Interviewer: The target is a PilT domain protein from Thermoproteus: MRLVVDTSSFLYVVERRVGVDVLAEHTLFTTYAVLEELQTLAGRSRKARVALKLVRVLAPFVVGERGPADRSIVEAARRVGGAVLSGDSEIVERARRGGLAVVLFHDRELVAL

The starting antibody Fv, numbered sequentially along each chain, is: VH: QVQLVQSGAEVKKPGASVKVSCKASGYTFTDYFIHWVRQAPGQGLEWMGWIDPYYGSTNYAQKVQGRVTMTADTSTSTAYMDLRSLRSDDTAVYYCARHEIRKGLIVWGQGTTVTVSS VL: DIVMTQTPLSLSVTPGQPASISCKSSQSVKDIDGINKLYWYLQKPGQPPQLLIYEASNRASGVPDRFSGSGSGTDFTLKISRVEAEDVGIYYCMQRSKITPTFGQGTKVEIK

Designer: Every structure and outcome here is a computed prediction, with no experimental confirmation.

Interviewer: The first mutant changes the binder's H:aspartate 31 to proline, L:aspartate 31 to arginine, L:isoleucine 35 to valine and L:arginine 96 to leucine. On the target, whose residues take no prefix, H:Asp31 touches Pro68, L:Asp31 hydrogen-bonds to Ser89, L:Ile35 touches Ser8, and L:Arg96 forms salt bridges with Asp88 and Glu90. Should I worry about binding?

Designer: Yes, it is predicted to worsen greatly. No reliable pose emerges, and the four substitutions cannot be judged separately here.

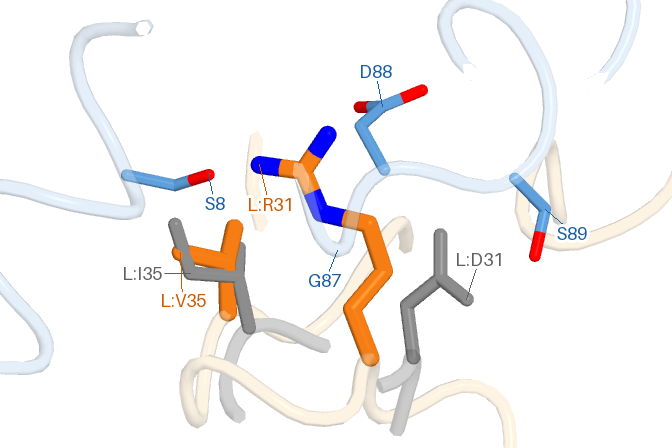
L:aspartate 31 to arginine and L:isoleucine 35 to valine are overlaid on the earlier pose near Ser8, Asp88 and Ser89, with old side chains gray, new ones orange and target residues blue. In every panel, a dashed line is a polar contact in that particular model; the text counts only contacts that most of the models share.

Interviewer: Take H:tyrosine 32 to valine, H:tyrosine 55 to aspartate, L:aspartate 31 to asparagine and L:aspartate 33 to glutamate. H:Tyr32 rests on Pro68, while hydrogen bonds link H:Tyr55 to Glu75 and Arg78, L:Asp31 to Ser89, and L:Asp33 to Ser8 and Gly87. Is this a downgrade?

Designer: Yes, a large predicted downgrade, with no dependable placement. Disturbing several hydrogen bonds together may be the cause.

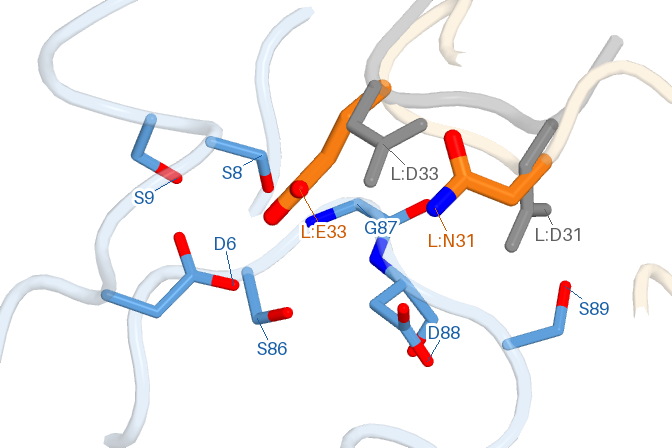
L:aspartate 33 to glutamate and L:aspartate 31 to asparagine are overlaid near Ser8, Gly87 and Ser89.

Interviewer: What happens with L:arginine 96 to leucine alone, replacing the partner of Asp88 and Glu90?

Designer: Predicted binding deteriorates sharply, and the pose is uncertain. Leucine cannot form salt bridges, so I infer that this acidic patch needs the positive charge. This substitution alone could account for the first mutant's result.

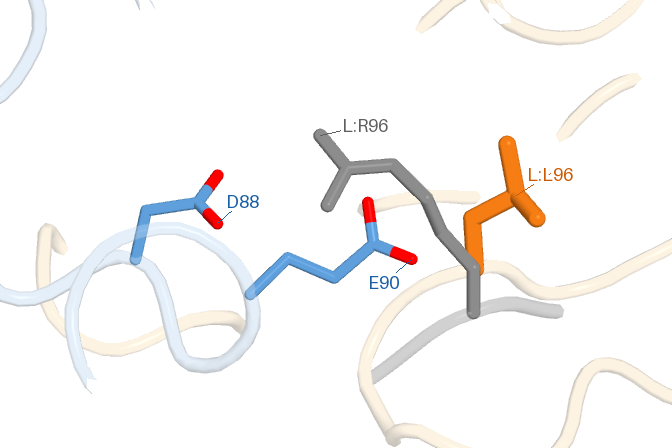
L:arginine 96 to leucine is overlaid beside Asp88 and Glu90.

Interviewer: Consider H:threonine 28 to valine, H:aspartate 31 to glutamate, H:tyrosine 55 to arginine and L:serine 97 to threonine. H:Thr28 has no lasting contact, H:Asp31 meets Pro68, H:Tyr55 bonds to Glu75 and Arg78, and L:Ser97 grazes Ser89. How does it rank?

Designer: Far below the starting design in predicted binding. Its contacts are unresolved, but H:Arg55 would sit near Arg71 and Arg78, which might repel it.

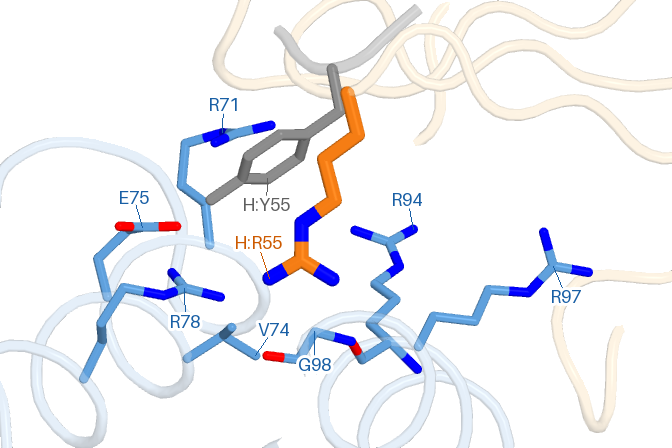
H:tyrosine 55 to arginine is overlaid near Arg71, Glu75 and Arg78.

Interviewer: L:Asp33 hydrogen-bonds to Ser8 and, backbone to backbone, to Gly87. Might L:aspartate 33 to proline wreck binding?

Designer: Yes, binding is expected to be much weaker, and no convincing pose appears. Proline lacks both a backbone amide hydrogen and a polar side chain, so it plausibly disrupts both links.

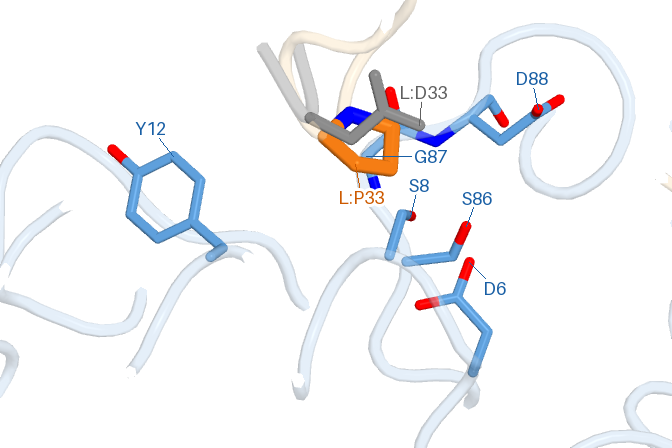
L:aspartate 33 to proline is overlaid near Ser8, Gly87 and Asp88.

Interviewer: Next come H:tyrosine 55 to phenylalanine, H:threonine 58 to isoleucine and H:arginine 102 to methionine. H:Tyr55 bonds to Glu75 and Arg78, H:Thr58 brushes Arg97, and H:Arg102 lies against Glu37. Is that a step down?

Designer: Yes, a steep one in the prediction, with the placement in doubt. Losing the tyrosine hydroxyl or the positive charge near Glu37 could each matter.

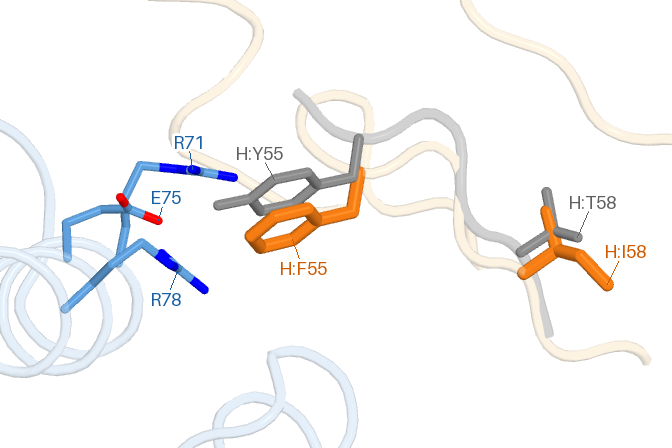
H:tyrosine 55 to phenylalanine and H:threonine 58 to isoleucine are overlaid near Arg71, Glu75 and Arg78.

Interviewer: What follows from H:tyrosine 32 to tryptophan, H:phenylalanine 33 to tryptophan and L:aspartate 31 to asparagine? The originals touch Pro68, Arg94 and Ser89, respectively.

Designer: Modelled binding falls a long way. Larger rings might crowd the interface, but without a trustworthy pose that is a guess.

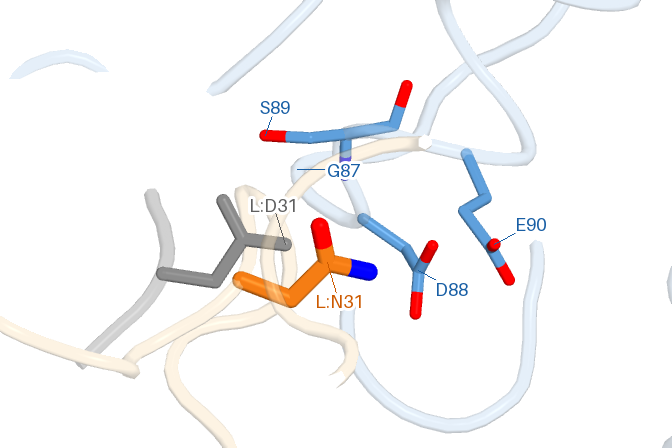
L:aspartate 31 to asparagine is overlaid near Asp88 and Ser89.

Interviewer: H:Ile101 nestles against Asp70, Asp88, Glu90 and Ile91. Where does H:isoleucine 101 to methionine rank?

Designer: Far below the start, as computed, with no settled pose. Both side chains are hydrophobic, so shape probably matters: flexible methionine may fill this site less snugly than branched isoleucine.

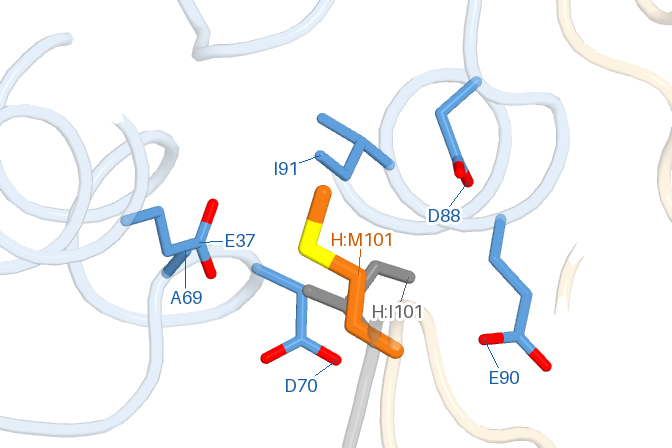
H:isoleucine 101 to methionine is shown with Asp70, Asp88, Glu90 and Ile91.

Interviewer: Now take H:tyrosine 54 to phenylalanine, H:isoleucine 101 to histidine, L:aspartate 33 to asparagine and L:lysine 98 to alanine. H:Tyr54 leans on Arg71, H:Ile101 fills the site by Ile91, L:Asp33 holds Ser8 and Gly87, and L:Lys98 has no regular partner. Should I be concerned?

Designer: Yes, binding is predicted to suffer badly. The pose is too uncertain for contacts to explain why.

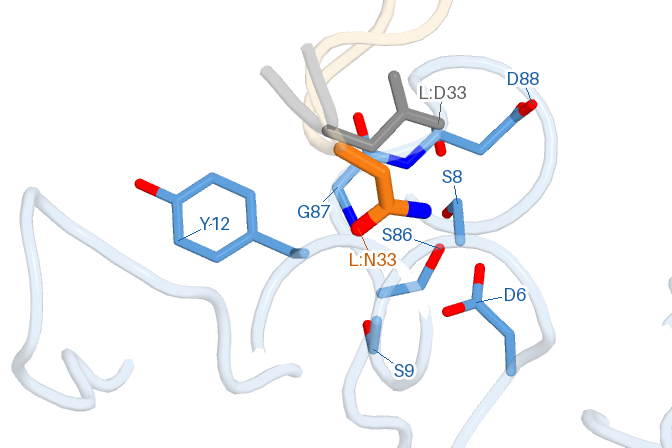
L:aspartate 33 to asparagine is overlaid near Ser8, Gly87 and Asp88.

Interviewer: H:Phe33 lies against Arg94. Should H:phenylalanine 33 to aspartate count as a downgrade?

Designer: No, it is a predicted upgrade and becomes the best design so far. H:Asp33 forms salt bridges with Arg94 and Arg97, and H:Asp52 gains bridges to both. These arginines lie about one helical turn apart, and matching their charge apparently outweighs a few lost contacts, including the hydrogen bond from H:Tyr55 to Glu75.

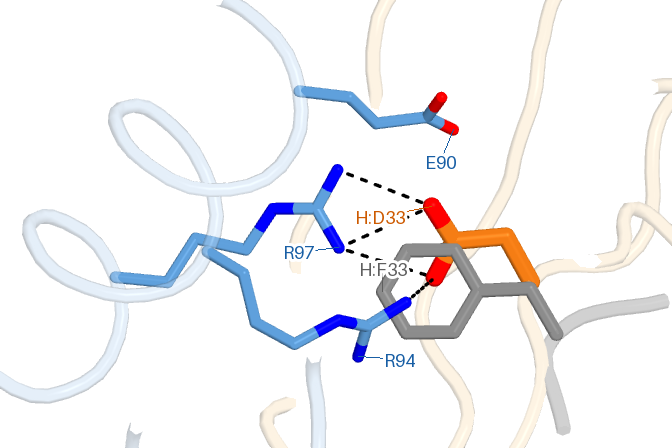
H:phenylalanine 33 to aspartate is shown with Glu90, Arg94 and Arg97.

Interviewer: On that background, what happens with H:threonine 28 to tryptophan, H:tryptophan 50 to glutamate, H:tyrosine 54 to glutamate and L:lysine 37 to serine? H:Thr28 has no stable contact, H:Trp50 touches Arg97, H:Tyr54 touches Arg71, and L:Lys37 pairs with Asp88.

Designer: Expected binding drops steeply, leaving no clear pose. Adding acids near the arginines is evidently no guarantee. H:Glu54 might repel Glu75, and serine cannot keep the salt bridge to Asp88.

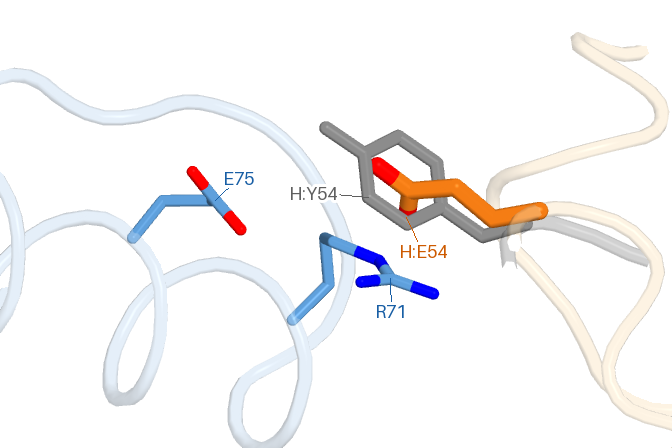
H:tyrosine 54 to glutamate is overlaid near Arg71 and Glu75.

Interviewer: How would you rank H:aspartate 33 to tryptophan, H:tryptophan 50 to asparagine and L:asparagine 58 to lysine? H:Asp33 bridges Arg94 and Arg97, H:Trp50 rests on Arg97, and L:Asn58 hydrogen-bonds to Arg44.

Designer: Far below the best design so far in predicted binding. H:Trp33 only grazes the two arginines, H:Asn50 and L:Lys58 keep no consistent contact, and H:Asp52 loses Arg97. Letting go of that helix probably contributes.

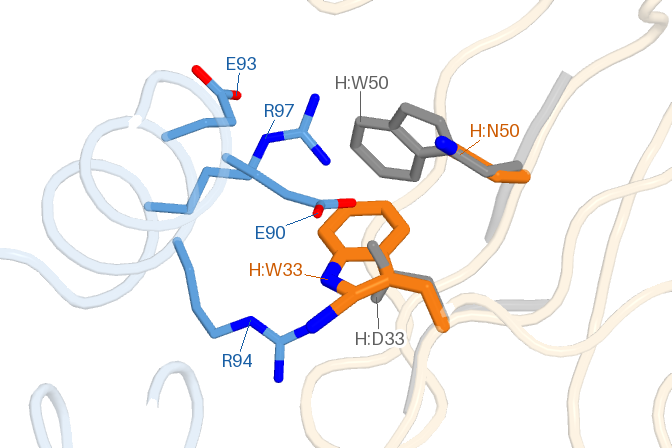
H:aspartate 33 to tryptophan and H:tryptophan 50 to asparagine are shown with Glu93, Arg94 and Arg97.

Interviewer: Another mutant has H:aspartate 33 to tyrosine, H:isoleucine 101 to methionine and L:aspartate 33 to asparagine. H:Asp33 holds the arginine pair, H:Ile101 touches Ala69, Asp70, Glu90 and Ile91, and L:Asp33 bonds to Ser8 and Gly87. Is binding at risk?

Designer: Yes, a large loss is predicted. H:Tyr33 touches Arg94 without a salt bridge, H:Met101 loses Glu90, and L:Asn33 keeps the Ser8 bond but drops the backbone bond to Gly87. H:Thr30 and H:Asp52 also lose their bonds to Arg71. A new hydrogen bond from H:Trp50 to Glu93 seems too little compensation.

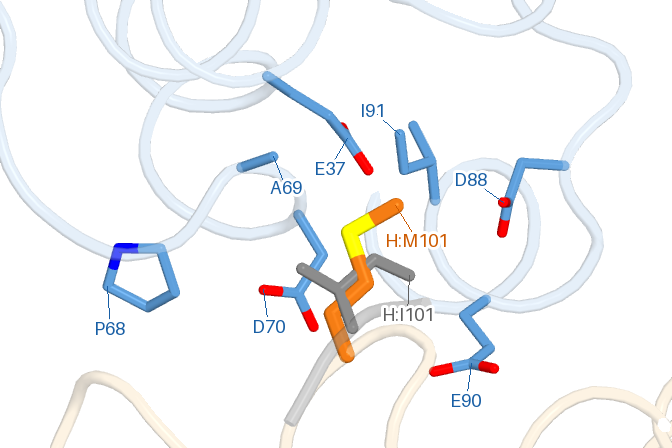
H:isoleucine 101 to methionine is shown with Ala69, Asp70, Glu90 and Ile91.

Interviewer: Consider H:threonine 28 to tyrosine, H:tyrosine 32 to histidine, L:aspartate 31 to leucine and L:lysine 37 to aspartate. H:Thr28 lacks a steady partner, and the others meet Pro68, Ser89 and Asp88, respectively. Is this a downgrade?

Designer: Yes, a severe one by prediction, with no credible pose. One possible cause is the charge reversal, which puts an acid where L:Lys37 pairs with Asp88.

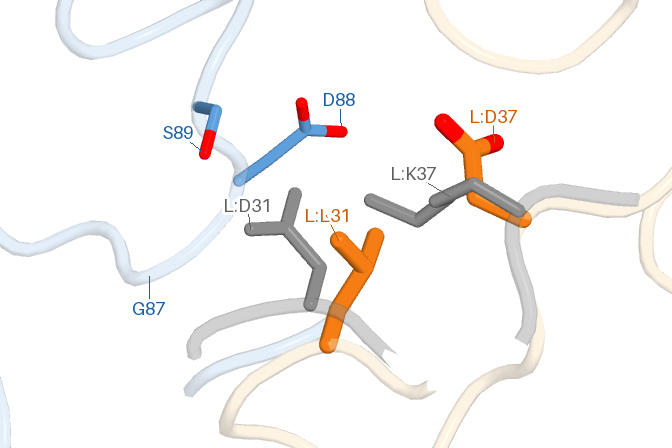
L:aspartate 31 to leucine and L:lysine 37 to aspartate are overlaid near Gly87, Asp88 and Ser89.

Interviewer: What happens with H:tyrosine 32 to tryptophan, H:isoleucine 101 to tyrosine and L:isoleucine 99 to serine? H:Tyr32 touches Pro68, H:Ile101 sits among Ala69, Asp70, Glu90 and Ile91, and L:Ile99 touches Glu93.

Designer: Predicted binding improves, and all three carry forward. H:Trp32 and L:Ser99 keep the same partners, while H:Tyr101 retains the packing and adds a hydrogen bond to Asp88. Glu90 trades a bond with H:His99 for one with the H:Arg102 backbone, and H:Tyr55 regains Glu75. A rigid ring with a hydroxyl may suit the acidic site where methionine does not, though no substitution is isolated here.

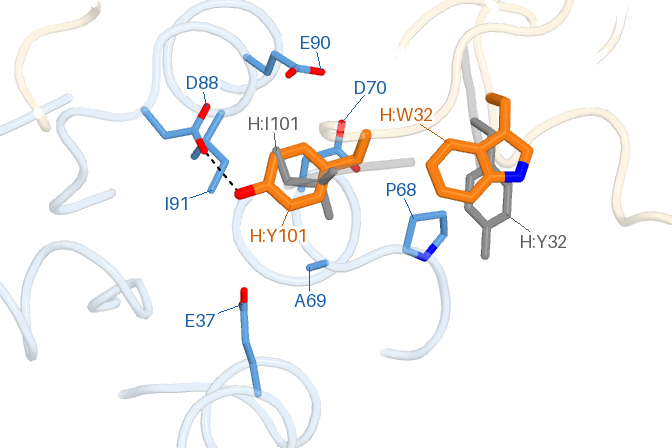
H:isoleucine 101 to tyrosine and H:tyrosine 32 to tryptophan are shown with Pro68, Asp70, Asp88 and Ile91.

Interviewer: Where do H:aspartate 33 to tyrosine, H:tyrosine 101 to leucine and L:aspartate 33 to asparagine rank together? H:Asp33 bridges Arg94 and Arg97, H:Tyr101 bonds to Asp88, and L:Asp33 bonds to Ser8 and the backbone of Gly87 and Asp88.

Designer: Far below the best design so far, as modelled. The new contacts cannot be established, but giving up both the arginine bridges and the hydroxyl at Asp88 is probably costly.

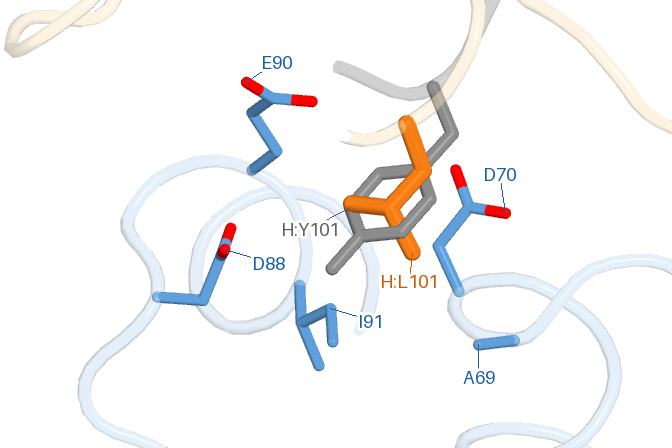
H:tyrosine 101 to leucine is shown with Asp70, Asp88, Glu90 and Ile91.

Interviewer: Take H:tryptophan 32 to tyrosine, H:tyrosine 54 to lysine, H:isoleucine 106 to serine and L:isoleucine 32 to proline. H:Trp32 touches Pro68, H:Tyr54 touches Arg71 and Glu75, H:Ile106 has no persistent contact, and L:Ile32 lies on Gly87 and Leu104. Should I worry?

Designer: No, binding is predicted to strengthen, and all four are kept. H:Lys54 forms a salt bridge with Glu75, H:Tyr32 and L:Pro32 preserve the packing, and H:Ser106 still has no steady partner. H:Asp33 gains a bridge to Arg71, while H:Asp52 and H:Tyr55 lose Arg97. Better charge pairing is a plausible reason, although the credit cannot be divided.

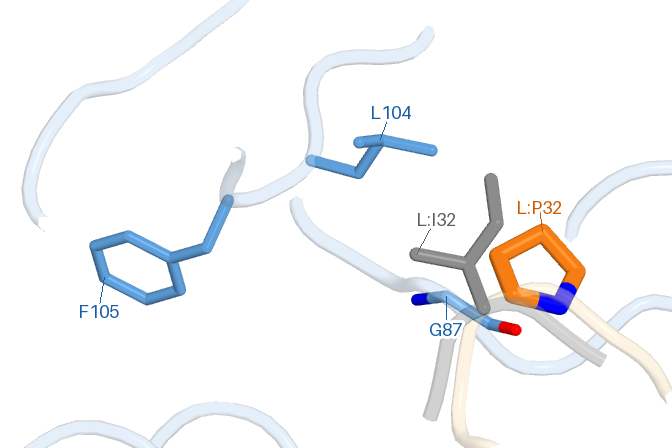
L:isoleucine 32 to proline is shown with Gly87, Leu104 and Phe105.

Interviewer: Which design is best overall?

Designer: That one, with far better predicted binding than the start. It carries H:Asp33, H:Lys54, H:Tyr101, H:Ser106, L:Pro32 and L:Ser99, and its sequence is: VH: QVQLVQSGAEVKKPGASVKVSCKASGYTFTDYDIHWVRQAPGQGLEWMGWIDPKYGSTNYAQKVQGRVTMTADTSTSTAYMDLRSLRSDDTAVYYCARHEYRKGLSVWGQGTTVTVSS VL: DIVMTQTPLSLSVTPGQPASISCKSSQSVKDPDGINKLYWYLQKPGQPPQLLIYEASNRASGVPDRFSGSGSGTDFTLKISRVEAEDVGIYYCMQRSKSTPTFGQGTKVEIK

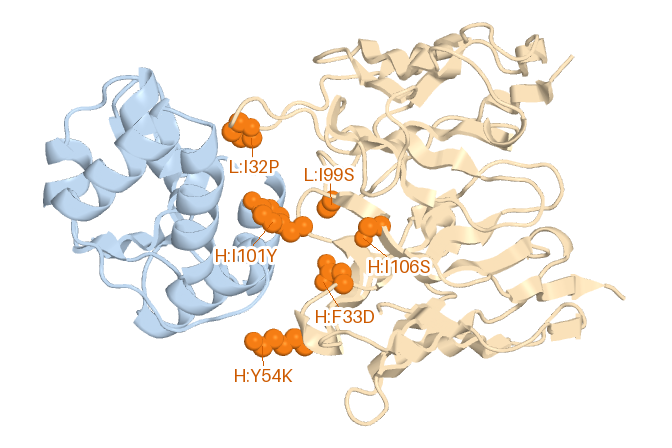
The final complex shows the target in pale blue and the binder in pale orange, with side chains that differ from the start as orange spheres.

Interviewer: What does this target want from a binder?

Designer: The predictions favor matching its charges patch by patch. Arg71, Arg94 and Arg97 call for the short acids H:Asp33 and H:Asp52, with H:Trp50 alongside, and H:Asp33 is the one gain traced to a single substitution. Nearby, H:Lys54 pairs with Glu75, and H:Tyr55 hydrogen-bonds to Glu75 and Arg78.

The acidic stretch of Asp88, Glu90 and Glu93 favors the positive charges of L:Lys37 and L:Arg96, along with H:Tyr101, which both packs and hydrogen-bonds. L:Asp33 holds Ser8 and the Gly87 backbone, while H:Tyr32 and L:Pro32 cover the nonpolar Pro68 and Leu104.

The clearest things to avoid, each predicted to be very costly alone, are leucine at L:96, proline at L:33 and methionine at H:101. Less directly, the combined mutants argue against returning an aromatic ring to H:33, replacing H:Tyr55 or L:Asp31, and removing the positive charge of L:Lys37.